Editing a minibinder against a Flavobacteriaceae endonuclease

The surface this binder covers lies on an endonuclease from Flavobacteriaceae, possibly a single domain of a larger protein. At its center is a beta strand bearing hydrophobic side chains, bordered by a helix and loops that add polar and charged groups. The binder is a helical protein of 94 residues. Every structure and binding outcome described here comes from computation, and none has been measured.

Target sequence: MKKSHVYFMTNKNNTVIYIGVTANLLKRVYEHKTKKYKSAFTSKYNCDKLVYFEEYSDITQAITREKQLKAGNRKKRKV

Starting binder sequence: SVEKEFIKALKIAGKVYRLLGSGDKKELSELLIEAINILFSIRKKSKEFRDDAESVLLILFNFLDNYEDIYKKFSKKFRKRLEKVKEEIKKKNQ

The binder meets the target with its first and third helices. From helix 1, Phe6, Ile7, Leu10 and Lys11 cover a patch formed by target Leu26, Leu50, Val51 and Phe53, while Ala13, Val16 and Tyr17 meet the target's C-terminal loop. From helix 3, Val56 and Ile59 rest on target Val51, and Asp52 and Ser55 make polar contacts. Each design is built on the best one so far, called the template, and compared with it. Edits always refer to binder positions.

The first design, E3R+V16I+Y17K, is predicted to be detrimental to binding. In the template, these helix 1 residues lie against target Leu26, Val79 and Lys76, respectively. The variant cannot be placed reliably on the target, so its contacts are unknown. Putting a lysine beside target Lys76 may cause repulsion, but that effect cannot be separated from the other edits.

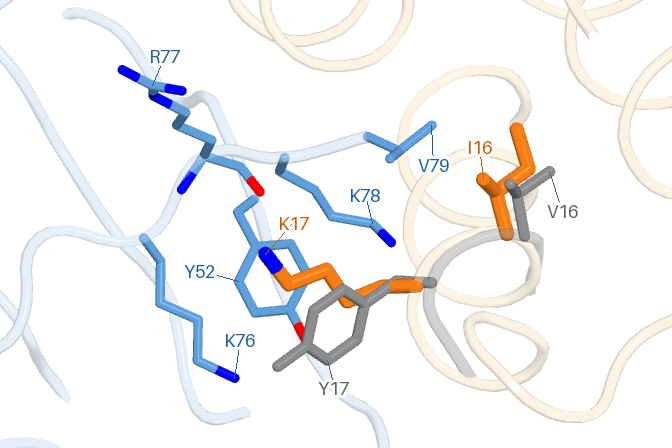
Y17K and V16I are overlaid on the template's pose near target Tyr52, Lys76 and Val79, with old side chains gray, new ones orange and target residues blue. Here and below, any dashes link polar atoms that lie close in one sampled model; the text follows the consensus of the predictions, so the two can differ.

From what the model says, E3Q+A13T+V16L likely has no real effect on binding. Binder Gln3 leans on target Leu26 as the glutamate did, suggesting that this contact needs no charge. Binder Thr13 and Leu16, though larger than the residues they replace, now only graze target Val79. The starting binder remains the template.

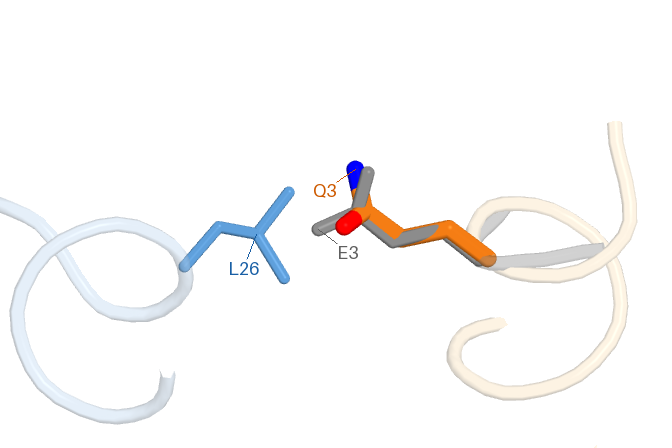
E3Q is shown beside target Leu26.

As a variant of the template, F6L+Y17D+D52W is expected to be a weaker binder. It removes the rings that meet target Leu50 and Lys76. It also removes binder Asp52, which forms a salt bridge with target Lys33, lies against target Lys49 and hydrogen bonds to the backbone of target Leu50. No dependable pose emerges, and any of these losses could matter.

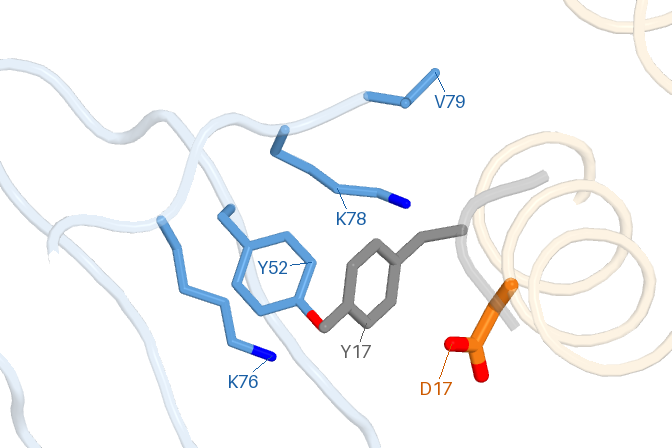
Y17D is overlaid on the template's pose near target Tyr52, Lys76, Lys78 and Val79.

The likely effect of L10I, as computed, is that binding gets weaker. Binder Leu10 reaches from helix 1 to target Leu50, Val51 and Phe53, and with isoleucine the placement becomes uncertain. The two side chains are the same size, but isoleucine branches closer to the backbone. This patch therefore seems to select for shape as well as hydrophobicity.

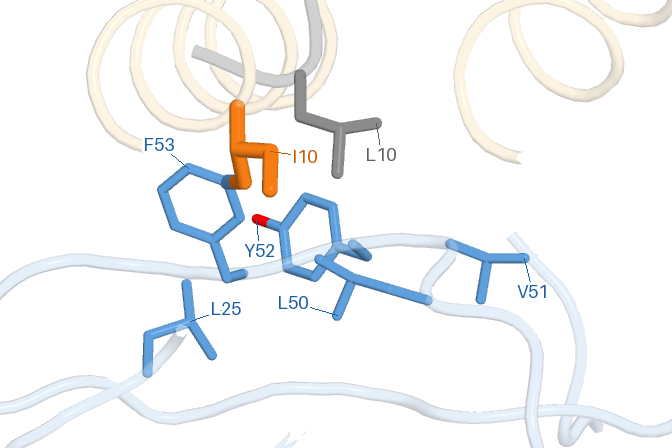
L10I is shown with target Leu25, Leu50, Val51, Tyr52 and Phe53.

According to the prediction, the F6L+V56L+F63Y variant binds the target worse than the template. The original side chains touch target Leu50, Val51 and Val79, respectively. The edits shrink the first, enlarge the second and add a hydroxyl to the third. Together they may spoil a close fit, although there is no trustworthy pose in which to check.

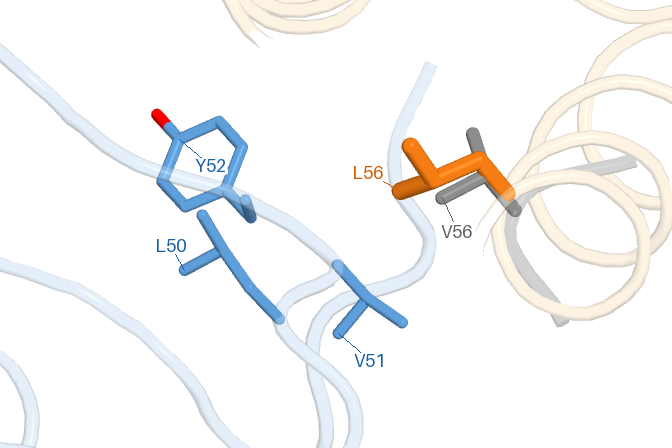
V56L is overlaid on the template's pose beside target Leu50, Val51 and Tyr52.

With D52Q, modelled affinity for the target will probably decrease. Glutamine can still hydrogen bond, but it is longer than aspartate and lacks the charge that pairs with target Lys33. The binder no longer settles into a clear position. Because this edit stands alone, it suggests that an acid suits this spot on helix 3, near target Lys33 and Lys49.

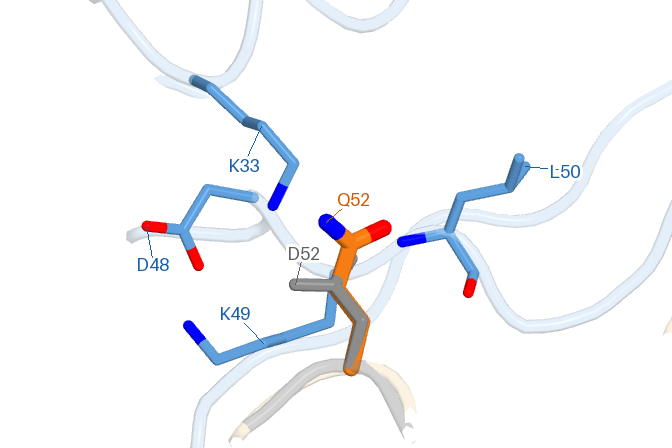
D52Q is overlaid on the template's pose near target Lys33, Asp48, Lys49 and Leu50.

For binding to the target, L10F+L32R+L60F is computed to be detrimental. In the template, Leu32 on helix 2 makes no lasting target contact, and Leu60 on helix 3 only brushes target Lys78 and Val79. A bulky ring at the sensitive position 10 is one suspect, but the other edits could disturb the binder's own fold. The variant's pose is too uncertain to decide.

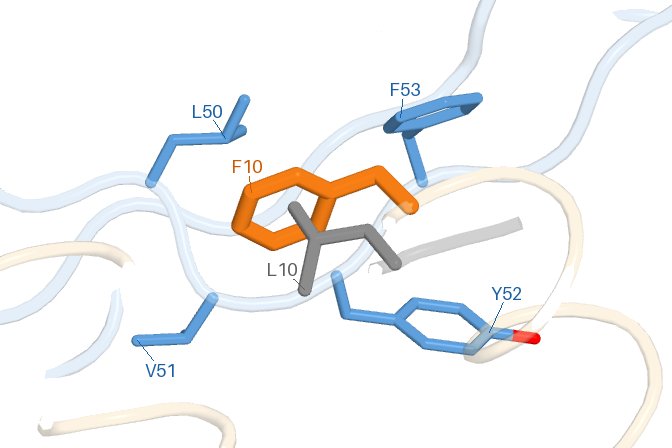
L10F is shown with target Leu50, Val51, Tyr52 and Phe53.

The model indicates that Y17W+D52Q+L58T likely diminishes binding. In the template, Tyr17 lies along target Lys76 and Leu58 skims target Asn14, while the variant has no well-defined placement. D52Q is already unfavorable alone, so this design says little about its companions.

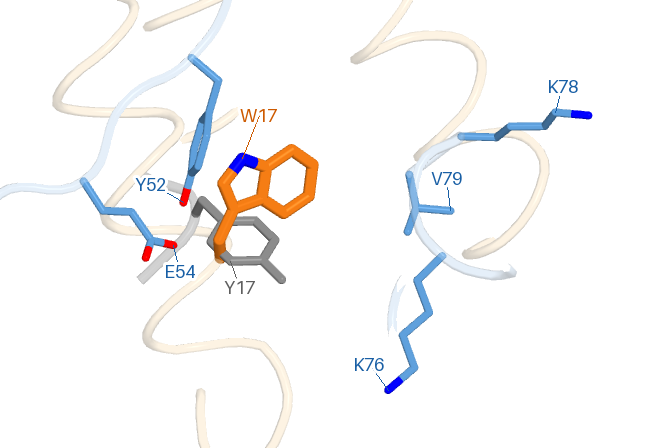
Y17W is shown with target Tyr52, Glu54, Lys76, Lys78 and Val79.

K11R+G23M+S55R is predicted to make a weaker binder than the template. Before the edits, binder Lys11 rests on target Phe53, binder Gly23 sits in a loop without steady target contact, and binder Ser55 hydrogen bonds to target Asn14. A long, positive arginine may fit poorly in the serine's place, near target Lys49. With no reliable pose and several edits at once, that remains an inference.

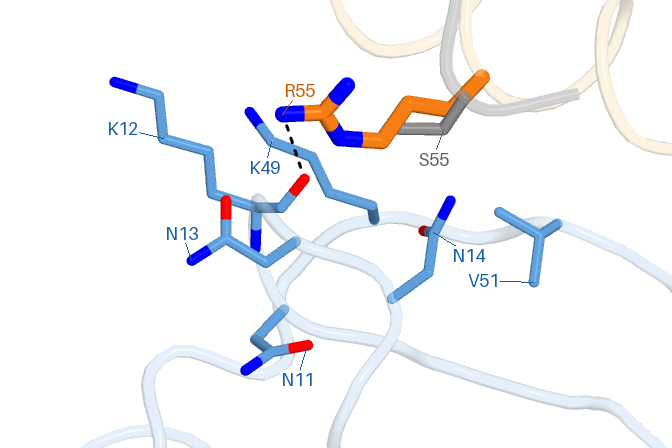
S55R is shown near target Lys12, Asn14, Lys49 and Val51.

The expected effect of K11R+D52E+S55R is that binding gets weaker. Glutamate keeps the charge that faces target Lys33 but holds it farther out, and the serine that bonds to target Asn14 is again replaced. The complex is once more unresolved. This design shares both arginine edits with the previous one, so the comparison cannot single out either.

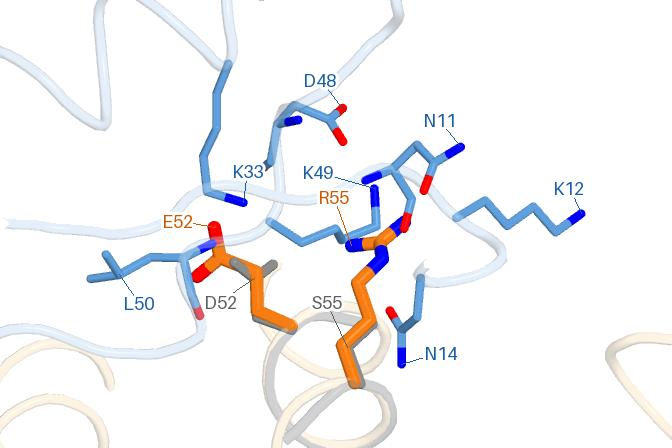
D52E and S55R are overlaid on the template's pose near target Asn14, Lys33, Lys49 and Leu50.

According to the prediction, the L19N variant binds about as well as the template. Neither side chain at this helix 1 position keeps contact with the target. Elsewhere, binder Glu3 and Glu48 gain hydrogen bonds to target Tyr30, a reminder that extra contacts in a model need not improve a design. The edit is not kept.

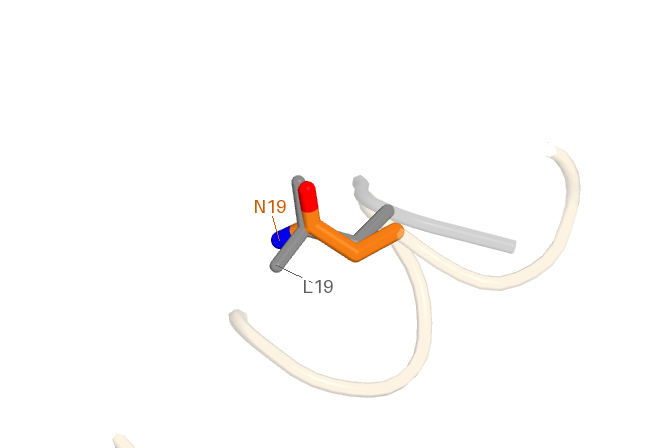
L19N is shown with no target residue close enough to draw.

With I7L+G14K+S55K, computed affinity will probably decrease. Binder Ile7 fits against target Leu26 and Phe53, binder Gly14 just reaches target Val79, and binder Ser55 bonds to target Asn14. Replacing small residues with lysines adds bulk and positive charge against a lysine-rich surface. That could explain why no convincing pose is found, as could the altered branching at position 7.

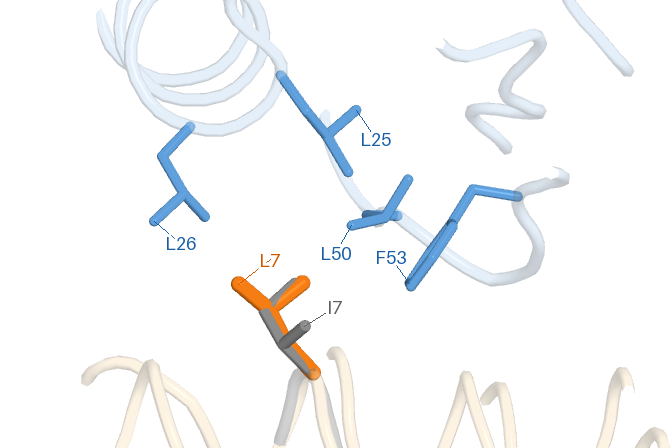
I7L is overlaid on the template's pose near target Leu25, Leu26, Leu50 and Phe53.

For binding to the target, K11R alone is predicted to be beneficial. Arginine preserves the lysine's contact with target Phe53 and adds a salt bridge to target Glu55. Its longer reach and broad charged tip plausibly let it serve both neighbors from helix 1. This design becomes the template. It also suggests that the earlier designs containing K11R were held back by their other edits, of which S55R is common to both.

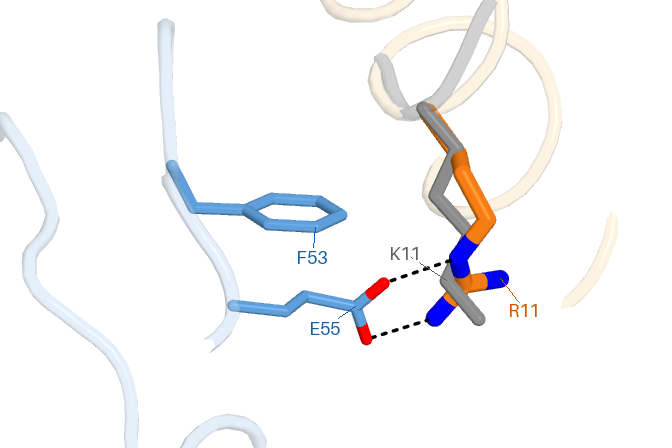
K11R is shown with target Phe53 and Glu55.

From what the model says, A13S+D52E+V56S likely enhances binding. Binder Val56 made a nonpolar contact with target Val51, whereas serine hydrogen bonds to that residue's backbone, a job suited to a small hydroxyl side chain. Binder Glu52 stays against target Lys49 but, in this model, lacks the aspartate's salt bridge and backbone hydrogen bond. Binder position 13, without a steady contact in the current template, now lightly touches target Tyr52.

The whole binder also shifts. Its Arg18 gains a hydrogen bond to the backbone of target Glu55, its Ser55 gains one to target Lys49, and its Ile59 reaches target Tyr52. Meanwhile, binder Asp51 leaves target Lys49, and the backbone hydrogen bond between binder Ser55 and target Asn14 disappears. No edit can be credited alone, and all three pass into the new template.

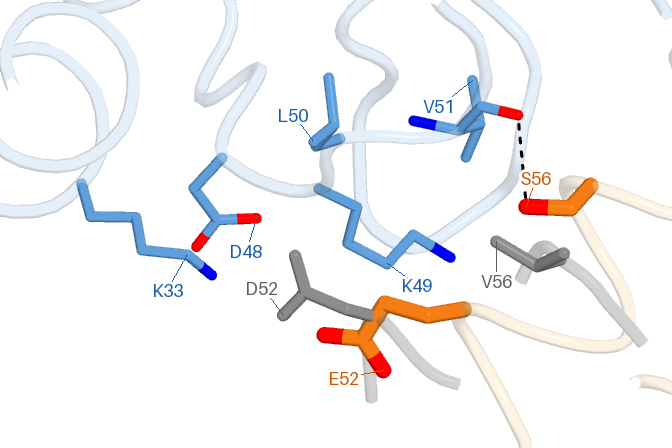
D52E and V56S are shown with target Lys33, Lys49, Leu50 and Val51.

As a variant of this template, R18L+I59Q+F63M is predicted to be a far weaker binder. In the shifted pose, binder Arg18 stretches along target Glu54, Glu55 and Tyr56. Binder Ile59 nestles among target Phe8, Val51, Tyr52 and Val79, and binder Phe63 also meets target Tyr52. The edits remove a hydrogen-bonding side chain, put an amide in a hydrophobic site and take away a ring. Each could contribute to the loss of a credible pose.

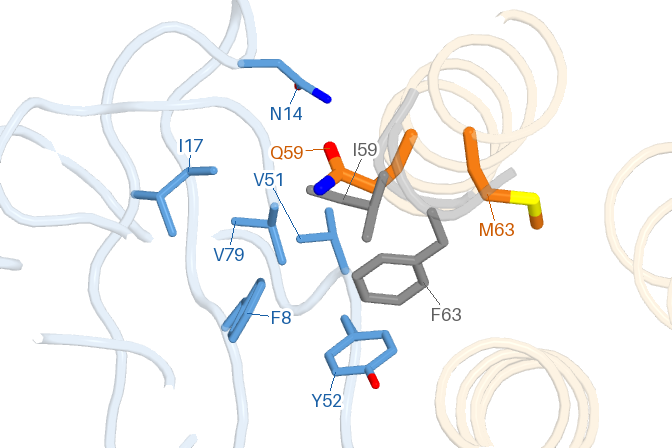
I59Q and F63M are shown with target Phe8, Val51, Tyr52 and Val79.

The modelled effect of L20Q+I59L+L82A is that binding gets stronger. Binder Leu59 keeps the contacts with target Phe8, Val51 and Tyr52 and gives up the one with target Val79. Binder positions 20, on helix 1, and 82, on helix 5, have no lasting target contact before or after. Leucine may suit the hydrophobic site better, but the contacts do not explain the gain. All three edits join the template.

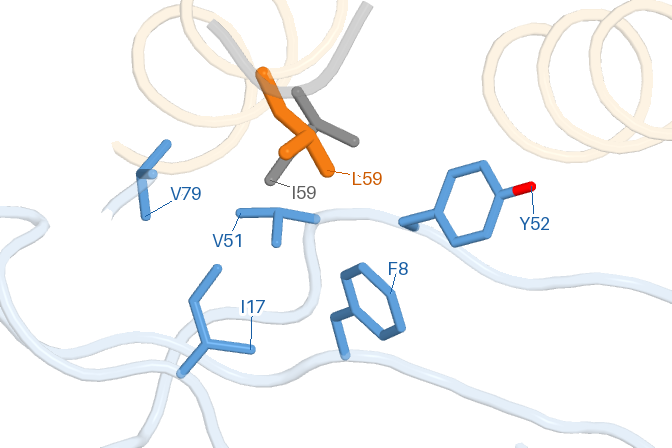
I59L is shown with target Phe8, Ile17, Val51, Tyr52 and Val79.

According to the prediction, the R11Y+Y17E+N66W variant binds much like the template. Binder Tyr11 touches target Phe53 and Glu55 but cannot form the arginine's salt bridge. Binder Glu17 remains on target Tyr52, where the tyrosine now sits in the template, and forms salt bridges with target Arg65 and Lys76, though it also nears the like charge of target Glu54.

On helix 3, Trp66 spreads over target Asn73, Lys75 and Lys76, where asparagine hardly reached the last of these. Binder Asn62 gains a hydrogen bond to the backbone of target Lys78 and binder Phe63 meets target Lys76, while binder Phe6 loses target Leu50. Gains and losses may cancel, and the template is unchanged.

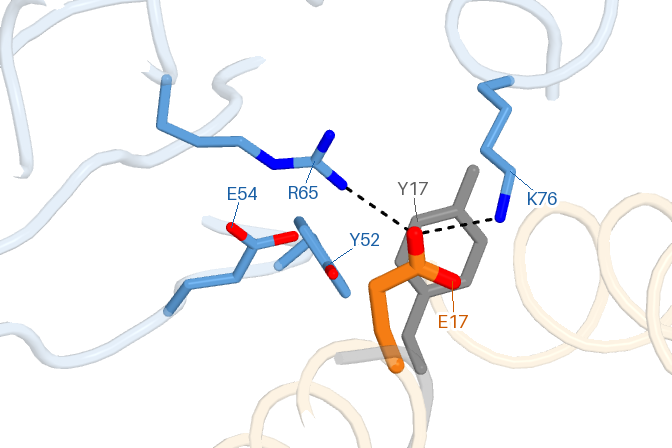
Y17E is shown with target Tyr52, Glu54, Arg65 and Lys76.

With F6Y+L10Q+E52R, affinity is expected to decrease sharply. In the template, Phe6 and Leu10 cover the hydrophobic patch around target Leu50, and Glu52 lies against target Lys49 with the salt bridge to target Lys33 restored. The edits bring polar groups onto that patch and a positive charge beside the lysines. Both changes look unfavorable, but without a dependable pose or separate variants their shares are unknown.

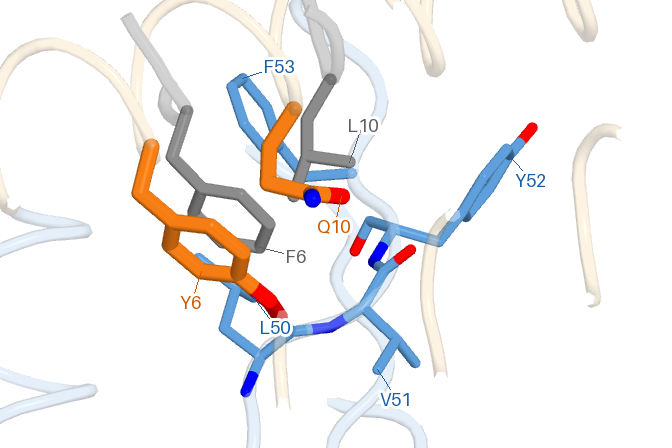
L10Q and F6Y are shown with target Leu50, Val51, Tyr52 and Phe53.

The best design overall carries K11R+A13S+L20Q+D52E+V56S+I59L+L82A. It is predicted to bind far better than the starting binder, with moderate confidence in the modelled interface.

Final binder sequence: SVEKEFIKALRISGKVYRLQGSGDKKELSELLIEAINILFSIRKKSKEFRDEAESSLLLLFNFLDNYEDIYKKFSKKFRKRAEKVKEEIKKKNQ

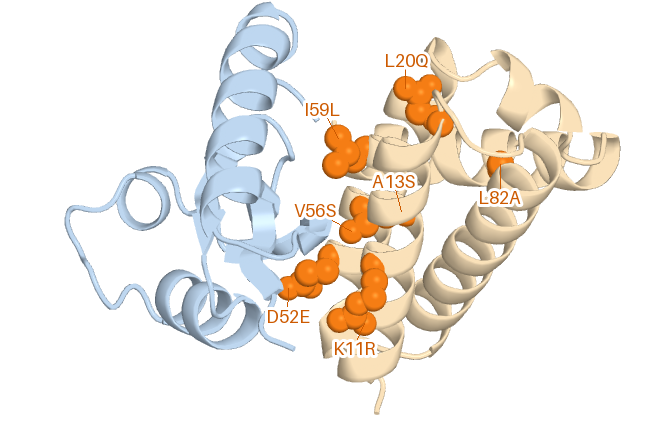
The final complex is shown with the target pale blue, the binder pale orange and the side chains that differ from the start as orange spheres.

For this target, the predictions favor a well-fitted hydrophobic center. Binder Phe6, Ile7 and Leu10 cover target Leu26, Leu50, Val51 and Phe53, with leucine preferred even over isoleucine at position 10. An aliphatic side chain at binder position 59 meets target Phe8, Val51 and Tyr52, and the rings of binder Tyr17 and Phe63 also rest on that tyrosine.

Around this center, the predictions favor polar groups with specific partners. These are arginine at binder position 11 for target Phe53 and Glu55, arginine at 18 for the target's strand backbone, and an acid at 52 near target Lys33 and Lys49. Small serines at binder positions 55 and 56 reach target Asn14, Lys49 and the Val51 backbone. The predictions argue against removing the negative charge at 52 and, on the less direct evidence of combined edits, against polar side chains at 10 or 59 and long, positive ones at 55.